User: The target is a DUF2528 family protein from Flavobacteriaceae.

Target sequence: MAIKKYTIEYDNWECVIQFNTEKFTEALLNECLNFFVWQYDKKGDLYAEYAKKLAKQVLHLSMDYNKQGIINNFDEEGYPSLKGKDGVKLVSCDTWTFEDDFFTIINAE

Starting nanobody, numbered sequentially along the chain: QLQLVESGGGLVQPGGSLRLSCEASGFTFSDNSMYWYRQAPGKQRELVAFIFSGGRIGYADSVKGRFTISRDNAKNTVYLQMNSLRPEDTAIYYCVTPPDDDDMFGNYWGKGTPVTVSS

Co-folded model of the target and the binder:
Amino acid sequence: MAIKKYTIEYDNWECVIQFNTEKFTEALLNECLNFFVWQYDKKGDLYAEYAKKLAKQVLHLSMDYNKQGIINNFDEEGYPSLKGKDGVKLVSCDTWTFEDDFFTIINAE
Amino acid sequence: QLQLVESGGGLVQPGGSLRLSCEASGFTFSDNSMYWYRQAPGKQRELVAFIFSGGRIGYADSVKGRFTISRDNAKNTVYLQMNSLRPEDTAIYYCVTPPDDDDMFGNYWGKGTPVTVSS
């Protein structure tokens, strides 16, 4: 059984995505990668490349949902489930919140 | 217990059509992704089509535009409509689904339904 686990960081935000490669096979991975028009390292670790693609969508959803809400809404975005059924699991994810006092006026006219 | 039973295979001439069905039981069908794989003699198994639980559909390049996957959650059945069949589509076609839990071992496979495309 081959488990591949990735920690993906975007600025100060991170998530952990895990693959079971006996369920989420290379054949499925390649079809999922090829569904999108995007730049990735075709000679690198393709599971890592897809983990980055998934993390981008996780980040988008983290603006509106906690981890469970992200999981509940993820497969409605046309991706595999993040519960682990398809061999793709969201293990952890930072909370994204907007703090009112982090906004600063830098120019007023 | 989980069961996947394929049907609809047979002998067909090139350019013909077949509709494969896979009846599923022993799990919550609407929550599971469903896959079609095939294996020709002497070749490795290959993914043909999939439908994720959220509804996203995909196809291998070799069958795009000719095959259509669909599902009927009320009948616990996934279908593969195969049109414009070619001799290279000759294979045993398998219905496949992932386990429902944290079982880290592979997918469940049906027994397969043979398809022969021959003049």

Expert: The structures and binding effects described here, however plausible, are computed rather than measured.

User: What does the substitution Y59D in the binder's CDR2 do?

Expert: Predicted binding is weaker. Tyr59 only grazes the target's Glu31, and the variant cannot be placed reliably. Repulsion between Asp59 and that glutamate is a possible cause.

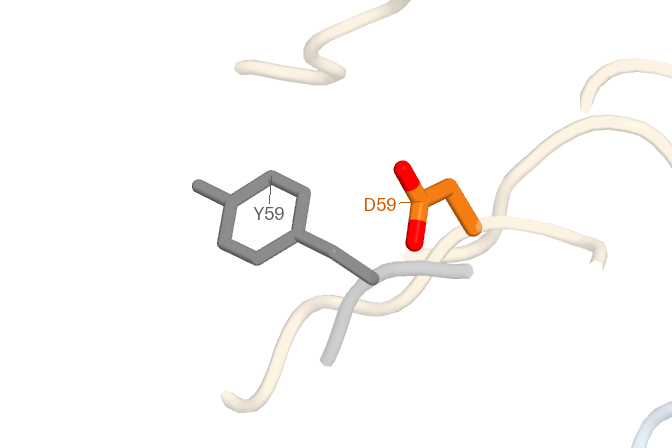
Y59D, with the old side chain gray and the new one orange; target residues, otherwise blue, are too distant to draw. Here and below, any dashes link polar atoms that lie close in one sampled model; some don't hold up in repeat predictions, and the text doesn't count them.

User: What about D102I in CDR3?

Expert: It scores about level with the parent. Asp102 skims the target's Lys83, while isoleucine rests against target Gly84, Lys85 and Lys89, and binder Asp101 gains a backbone hydrogen bond to target Lys23. The added contacts bring no evident benefit, so Asp102 stays.

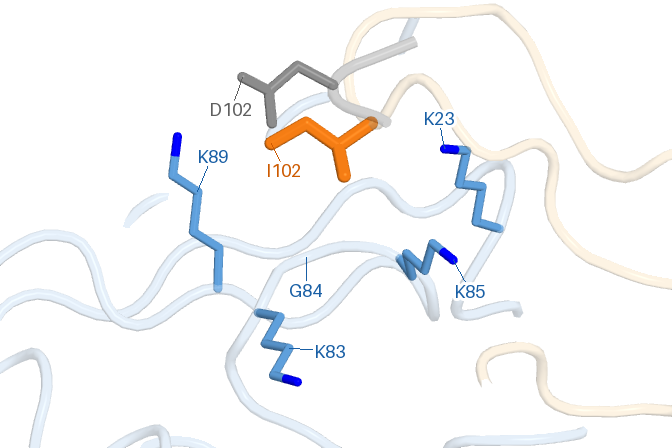
D102I with target Lys23, Lys83, Gly84, Lys85 and Lys89.

User: And N107Y in the same loop?

Expert: This is expected to reduce affinity. Asn107 lightly touches the target's Lys23, and with tyrosine the binding position becomes uncertain. The ring may be too bulky here.

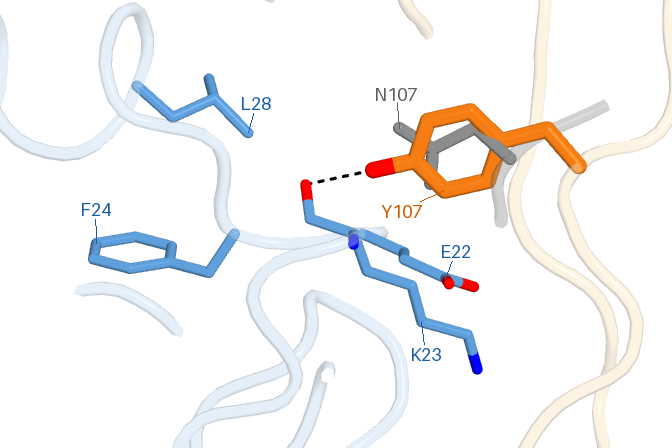
N107Y with target Glu22, Lys23, Phe24 and Leu28.

User: How does S53E+R56K+P99L, spanning CDR2 and CDR3, fare?

Expert: Computed binding is essentially unchanged, and the parent stays. Position 53 trades a hydrogen bond to target Asp75 for a salt bridge to target Lys83. Lys56 keeps the target's Phe35 but loses its Gly78, and Leu99, like proline, makes little contact. Gains and losses may cancel.

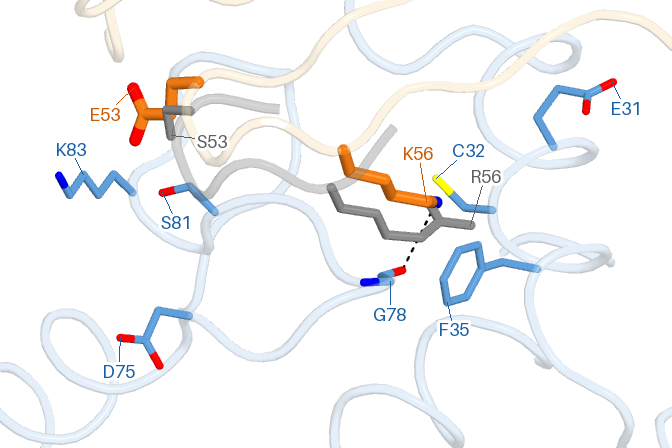
R56K and S53E with target Phe35, Asp75, Gly78 and Lys83.

User: What does P99K do alone?

Expert: The variant scores far below the parent and has no dependable pose. Pro99 brushes the target's Lys23 and Lys85. Since leucine is tolerated in the preceding combination, charge repulsion seems likelier than a strict need for proline.

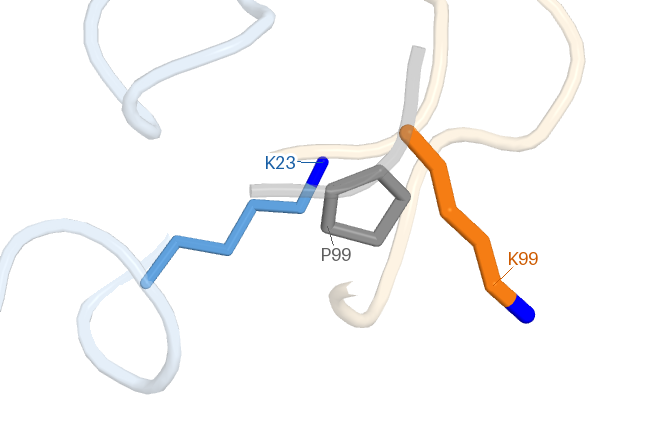
P99K with target Lys23.

User: What happens with G54N in CDR2?

Expert: Predicted binding is stronger, and this variant becomes the parent. Gly54 scarcely reaches the target's Asp75, whereas asparagine hydrogen-bonds to the backbone of target Tyr79. That bond apparently outweighs those lost from binder Ser53 to target Asp75 and from binder Met104 to target Asn20.

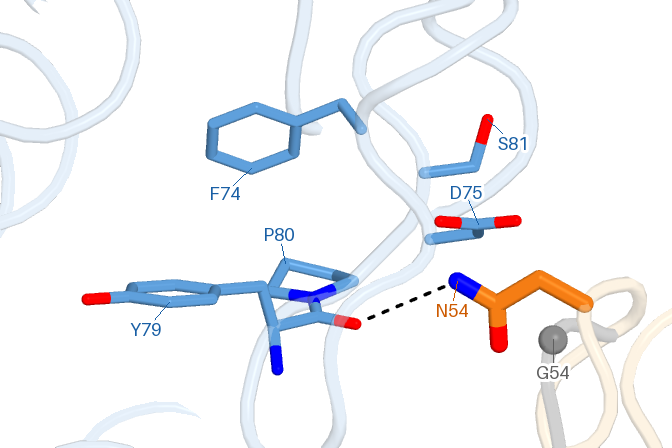
G54N with target Asp75, Tyr79 and Pro80.

User: And M104W in CDR3?

Expert: Computed binding goes down. Met104 only skirts the target's Asn20 and Glu22, while tryptophan lies against its Ile3, Gln18 and Asn20. Binder Phe52 also exchanges target Tyr79 for Leu28. These contacts do not clearly explain the decline.

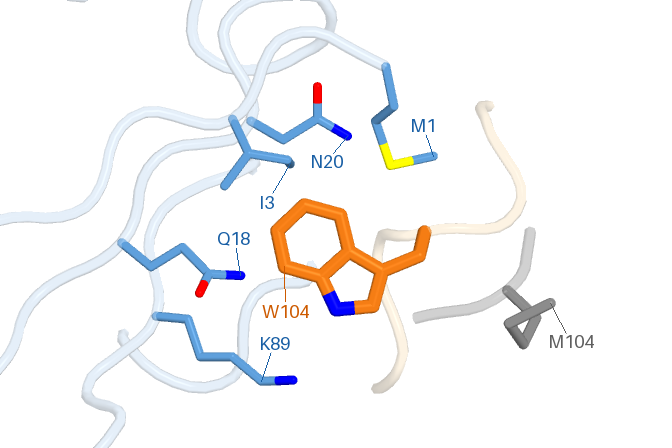
M104W with target Ile3, Gln18 and Asn20, the old binder overlaid on the new pose.

User: What does S33T in CDR1 do?

Expert: It is predicted to bind far more weakly. Ser33 hydrogen-bonds to the target's Asp86. Threonine keeps a hydroxyl, yet no reliable complex emerges, which suggests there is no room for its extra methyl group.

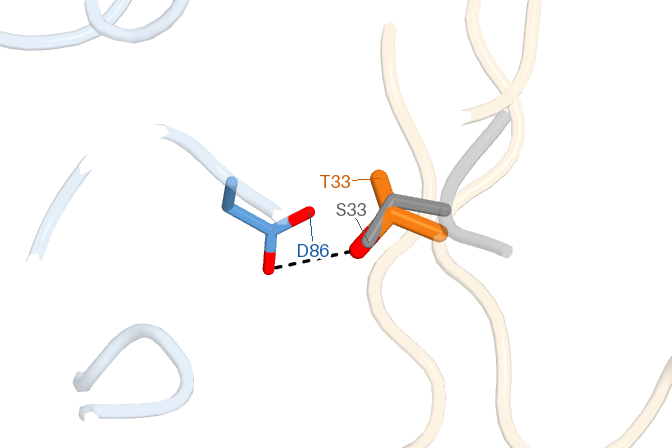
S33T with target Asp86.

User: And N32Y next door?

Expert: This variant scores below the parent. Asn32 hydrogen-bonds to the target's Lys85, while tyrosine finds no lasting contact. The ring probably cannot put its hydroxyl where the short amide sits.

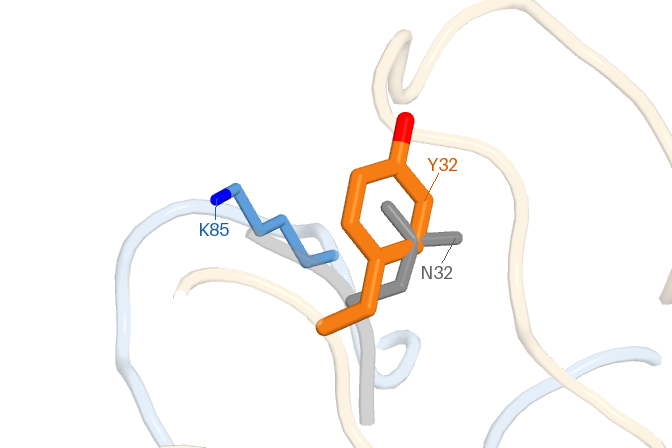
N32Y with target Lys85.

User: How about P98T in CDR3?

Expert: Computed binding goes down sharply. Pro98 leans on the target's Lys85, and the threonine variant has no trustworthy placement. Proline may both supply a nonpolar surface and hold the loop in shape.

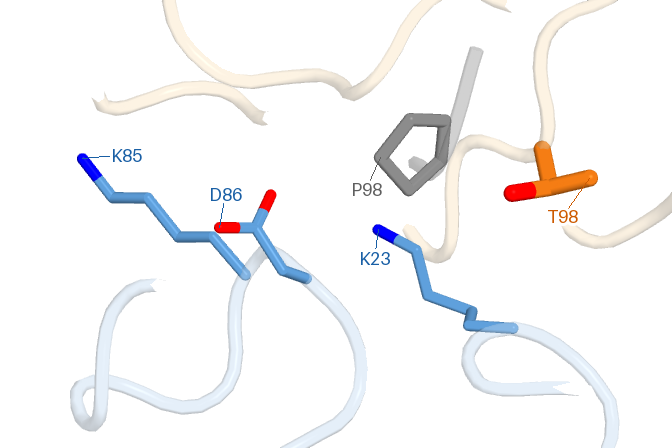
P98T with target Lys23, Lys85 and Asp86.

User: What does S33H do in CDR1?

Expert: It is expected to reduce affinity greatly. Serine's hydrogen bond to target Asp86 gives way to an uncertain pose. Together with the threonine result, this suggests the site needs a very small side chain.

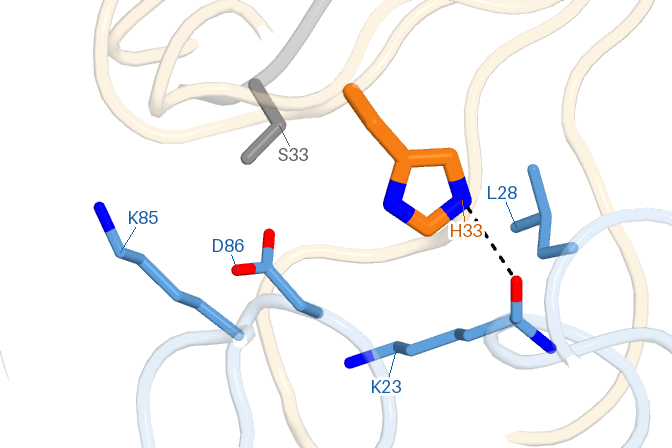
S33H with target Lys23, Leu28, Lys85 and Asp86.

User: And R56M in CDR2?

Expert: The variant is predicted to bind more tightly and is carried forward. Methionine keeps arginine's contacts with the target's Phe35 and Gly78 and adds its Cys32, so an uncharged chain seems to suit this nonpolar patch. Binder Phe52 also gains target Leu28, and new backbone hydrogen bonds link binder Asn54 to target Glu76 and binder Tyr59 to target Glu31.

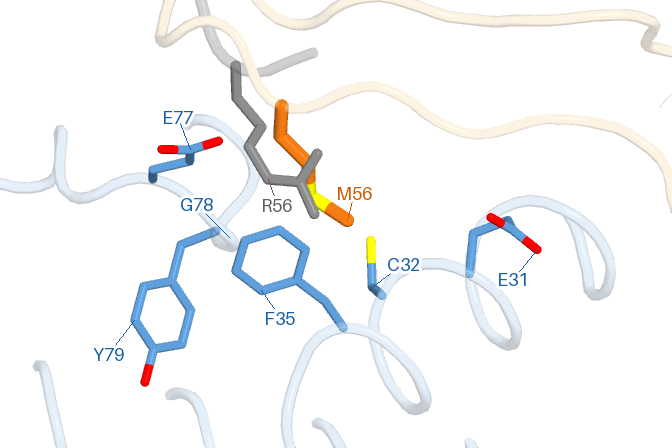
R56M with target Cys32, Phe35 and Gly78.

User: What about M104D in CDR3?

Expert: Predicted binding holds steady, and methionine stays. In this parent, Met104 lies along the target's Gln18, Phe19, Asn20, Gly84, Gly87 and Lys89. Aspartate replaces that packing with a salt bridge to the same Lys89, which may compensate.

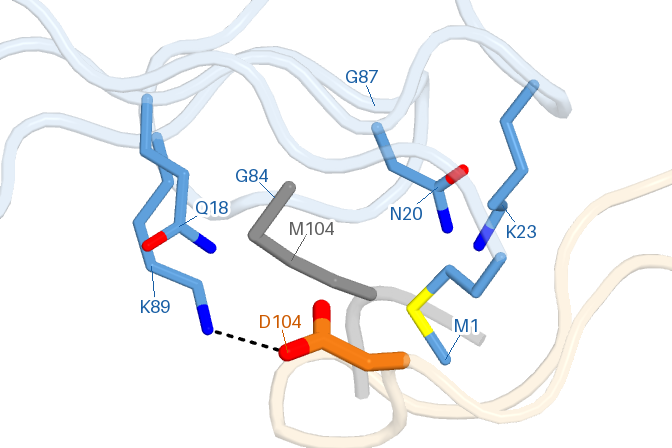
M104D with target Gln18, Asn20 and Lys89.

User: And F105Y beside it?

Expert: It scores much like the parent and is not kept. Phe105 contacts the target's Ile3 and tyrosine its Met1, apparently an even exchange.

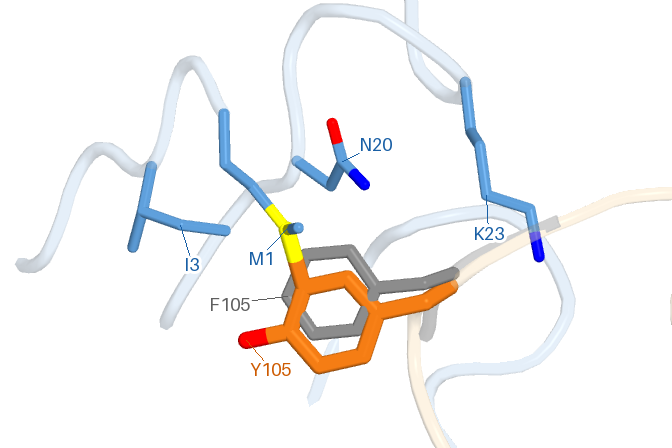
F105Y with target Met1 and Ile3.

User: How does F50N in CDR2 fare?

Expert: Predicted binding is weaker. Phe50 covers the target's Leu28 and Glu31, but asparagine reaches only Leu28. Despite new polar contacts elsewhere, binder Tyr35 and Phe52 lose some packing and binder Asn32 loses its hydrogen bond. The ring probably supports the surrounding interface.

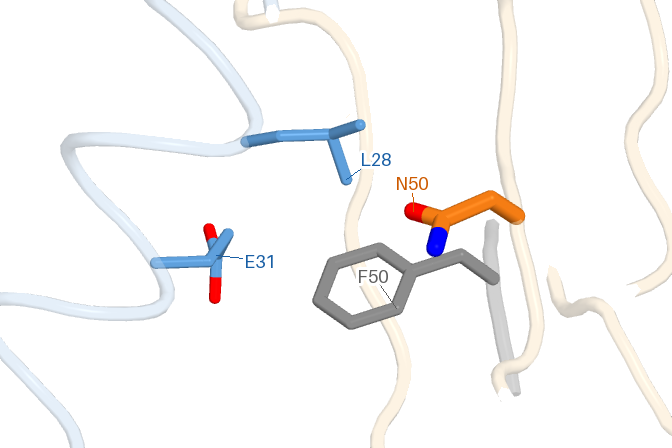
F50N with target Leu28 and Glu31.

User: What does D103A+M104W+G106S do in CDR3?

Expert: It is expected to enhance affinity and becomes the parent. Where Asp103 makes only glancing contact, Ala103 rests on target Lys85 and forms a backbone hydrogen bond to target Lys23. Trp104 extends methionine's footprint to the target's Ile3 and Val88. Ser106 keeps glycine's backbone bond to target Lys23, which binder Asn107 now also engages. No single substitution can be credited, and M104W alone scores below an earlier parent, so context seems to matter.

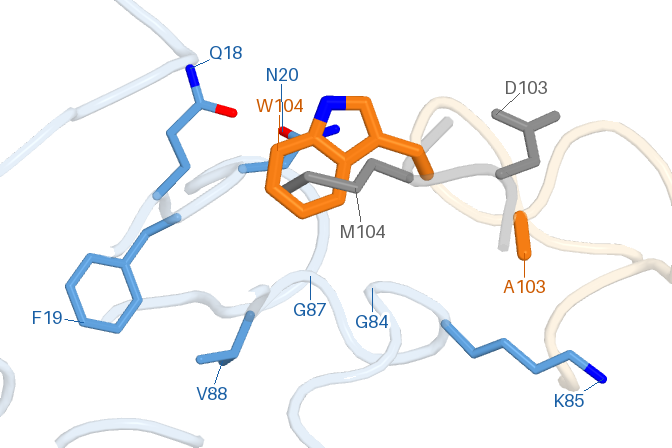
M104W and D103A with target Gln18, Phe19, Asn20, Lys85 and Val88.

User: And F105S in that loop?

Expert: Computed binding goes down. Phe105 has only marginal contact here, and serine gains a backbone hydrogen bond to target Lys23. However, binder Ala103 shifts from the target's Lys23 and Lys85 to its Asn20 and Gly84, and binder Trp104 loses target Phe19. With tyrosine tolerated earlier, an aromatic ring may help position the loop.

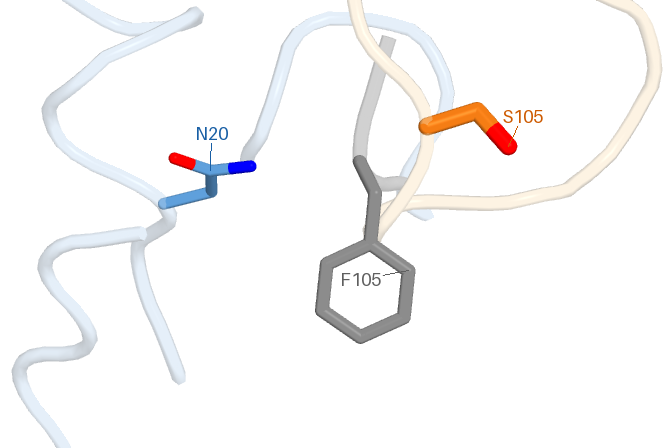
F105S with target Asn20.

User: What about N32D+N54G+W104M, across all three CDRs?

Expert: This variant scores far below the parent. Asp32 turns the hydrogen bond with target Lys85 into a salt bridge, but Gly54 gives up asparagine's bonds to the target backbone, and Met104 retains none of tryptophan's contacts. Binder Ala103 and Ser106 also release target Lys23. The loss cannot be assigned to one substitution.

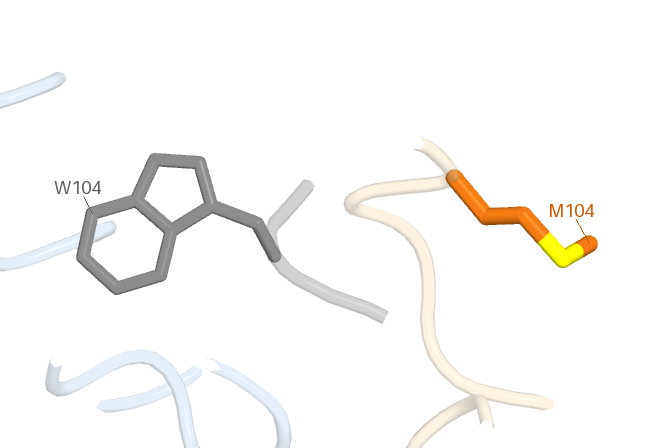
W104M, the old binder overlaid on the new pose, with no target residue near enough to draw.

User: And Y59R in CDR2?

Expert: Predicted binding is about the same, so the parent stays. Both residues make a backbone hydrogen bond with target Glu31. That may explain why arginine can replace tyrosine, whereas aspartate would bring a like charge near the glutamate.

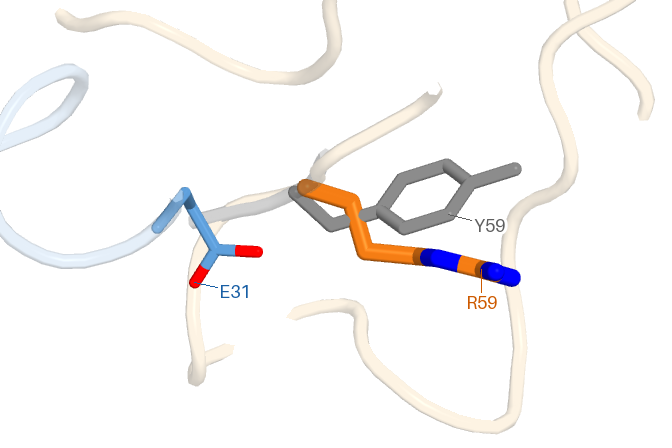
Y59R with target Glu31.

User: Which design is best overall?

Expert: The one carrying G54N+R56M+D103A+M104W+G106S. Its predicted binding is far stronger than the starting nanobody's, and its interface is modelled with confidence.

Final sequence: QLQLVESGGGLVQPGGSLRLSCEASGFTFSDNSMYWYRQAPGKQRELVAFIFSNGMIGYADSVKGRFTISRDNAKNTVYLQMNSLRPEDTAIYYCVTPPDDDAWFSNYWGKGTPVTVSS

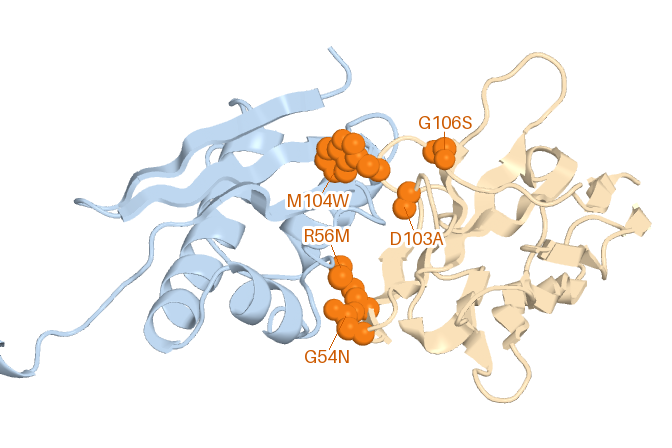
The final complex, with the target pale blue, the binder pale orange and the changed side chains as orange spheres.

User: What does this target want from a binder?

Expert: The predictions favor compact residues facing the target's Lys85 and Asp86: Asn32 and especially Ser33 for hydrogen bonds, and Pro98 for packing. Against the target helix from Leu28 to Phe35, they favor aromatic Phe50 and nonpolar Met56, with Asn54 nearby bonding to the backbone of target Glu76 and Tyr79. Binder Tyr35, Leu47 and Phe52 also line the interface, though no variant tests them.

In CDR3, they favor Ala103, Trp104 and Ser106 as a set, engaging the target's Lys23 and the strands around its Asn20 and Val88, with an aromatic residue at binder position 105.

They disfavor larger side chains at binder positions 32, 33 and 107, threonine at 98, lysine at 99, aspartate at 59, and small polar replacements for the rings at 50 and 105. Extra contacts alone do not ensure stronger predicted binding.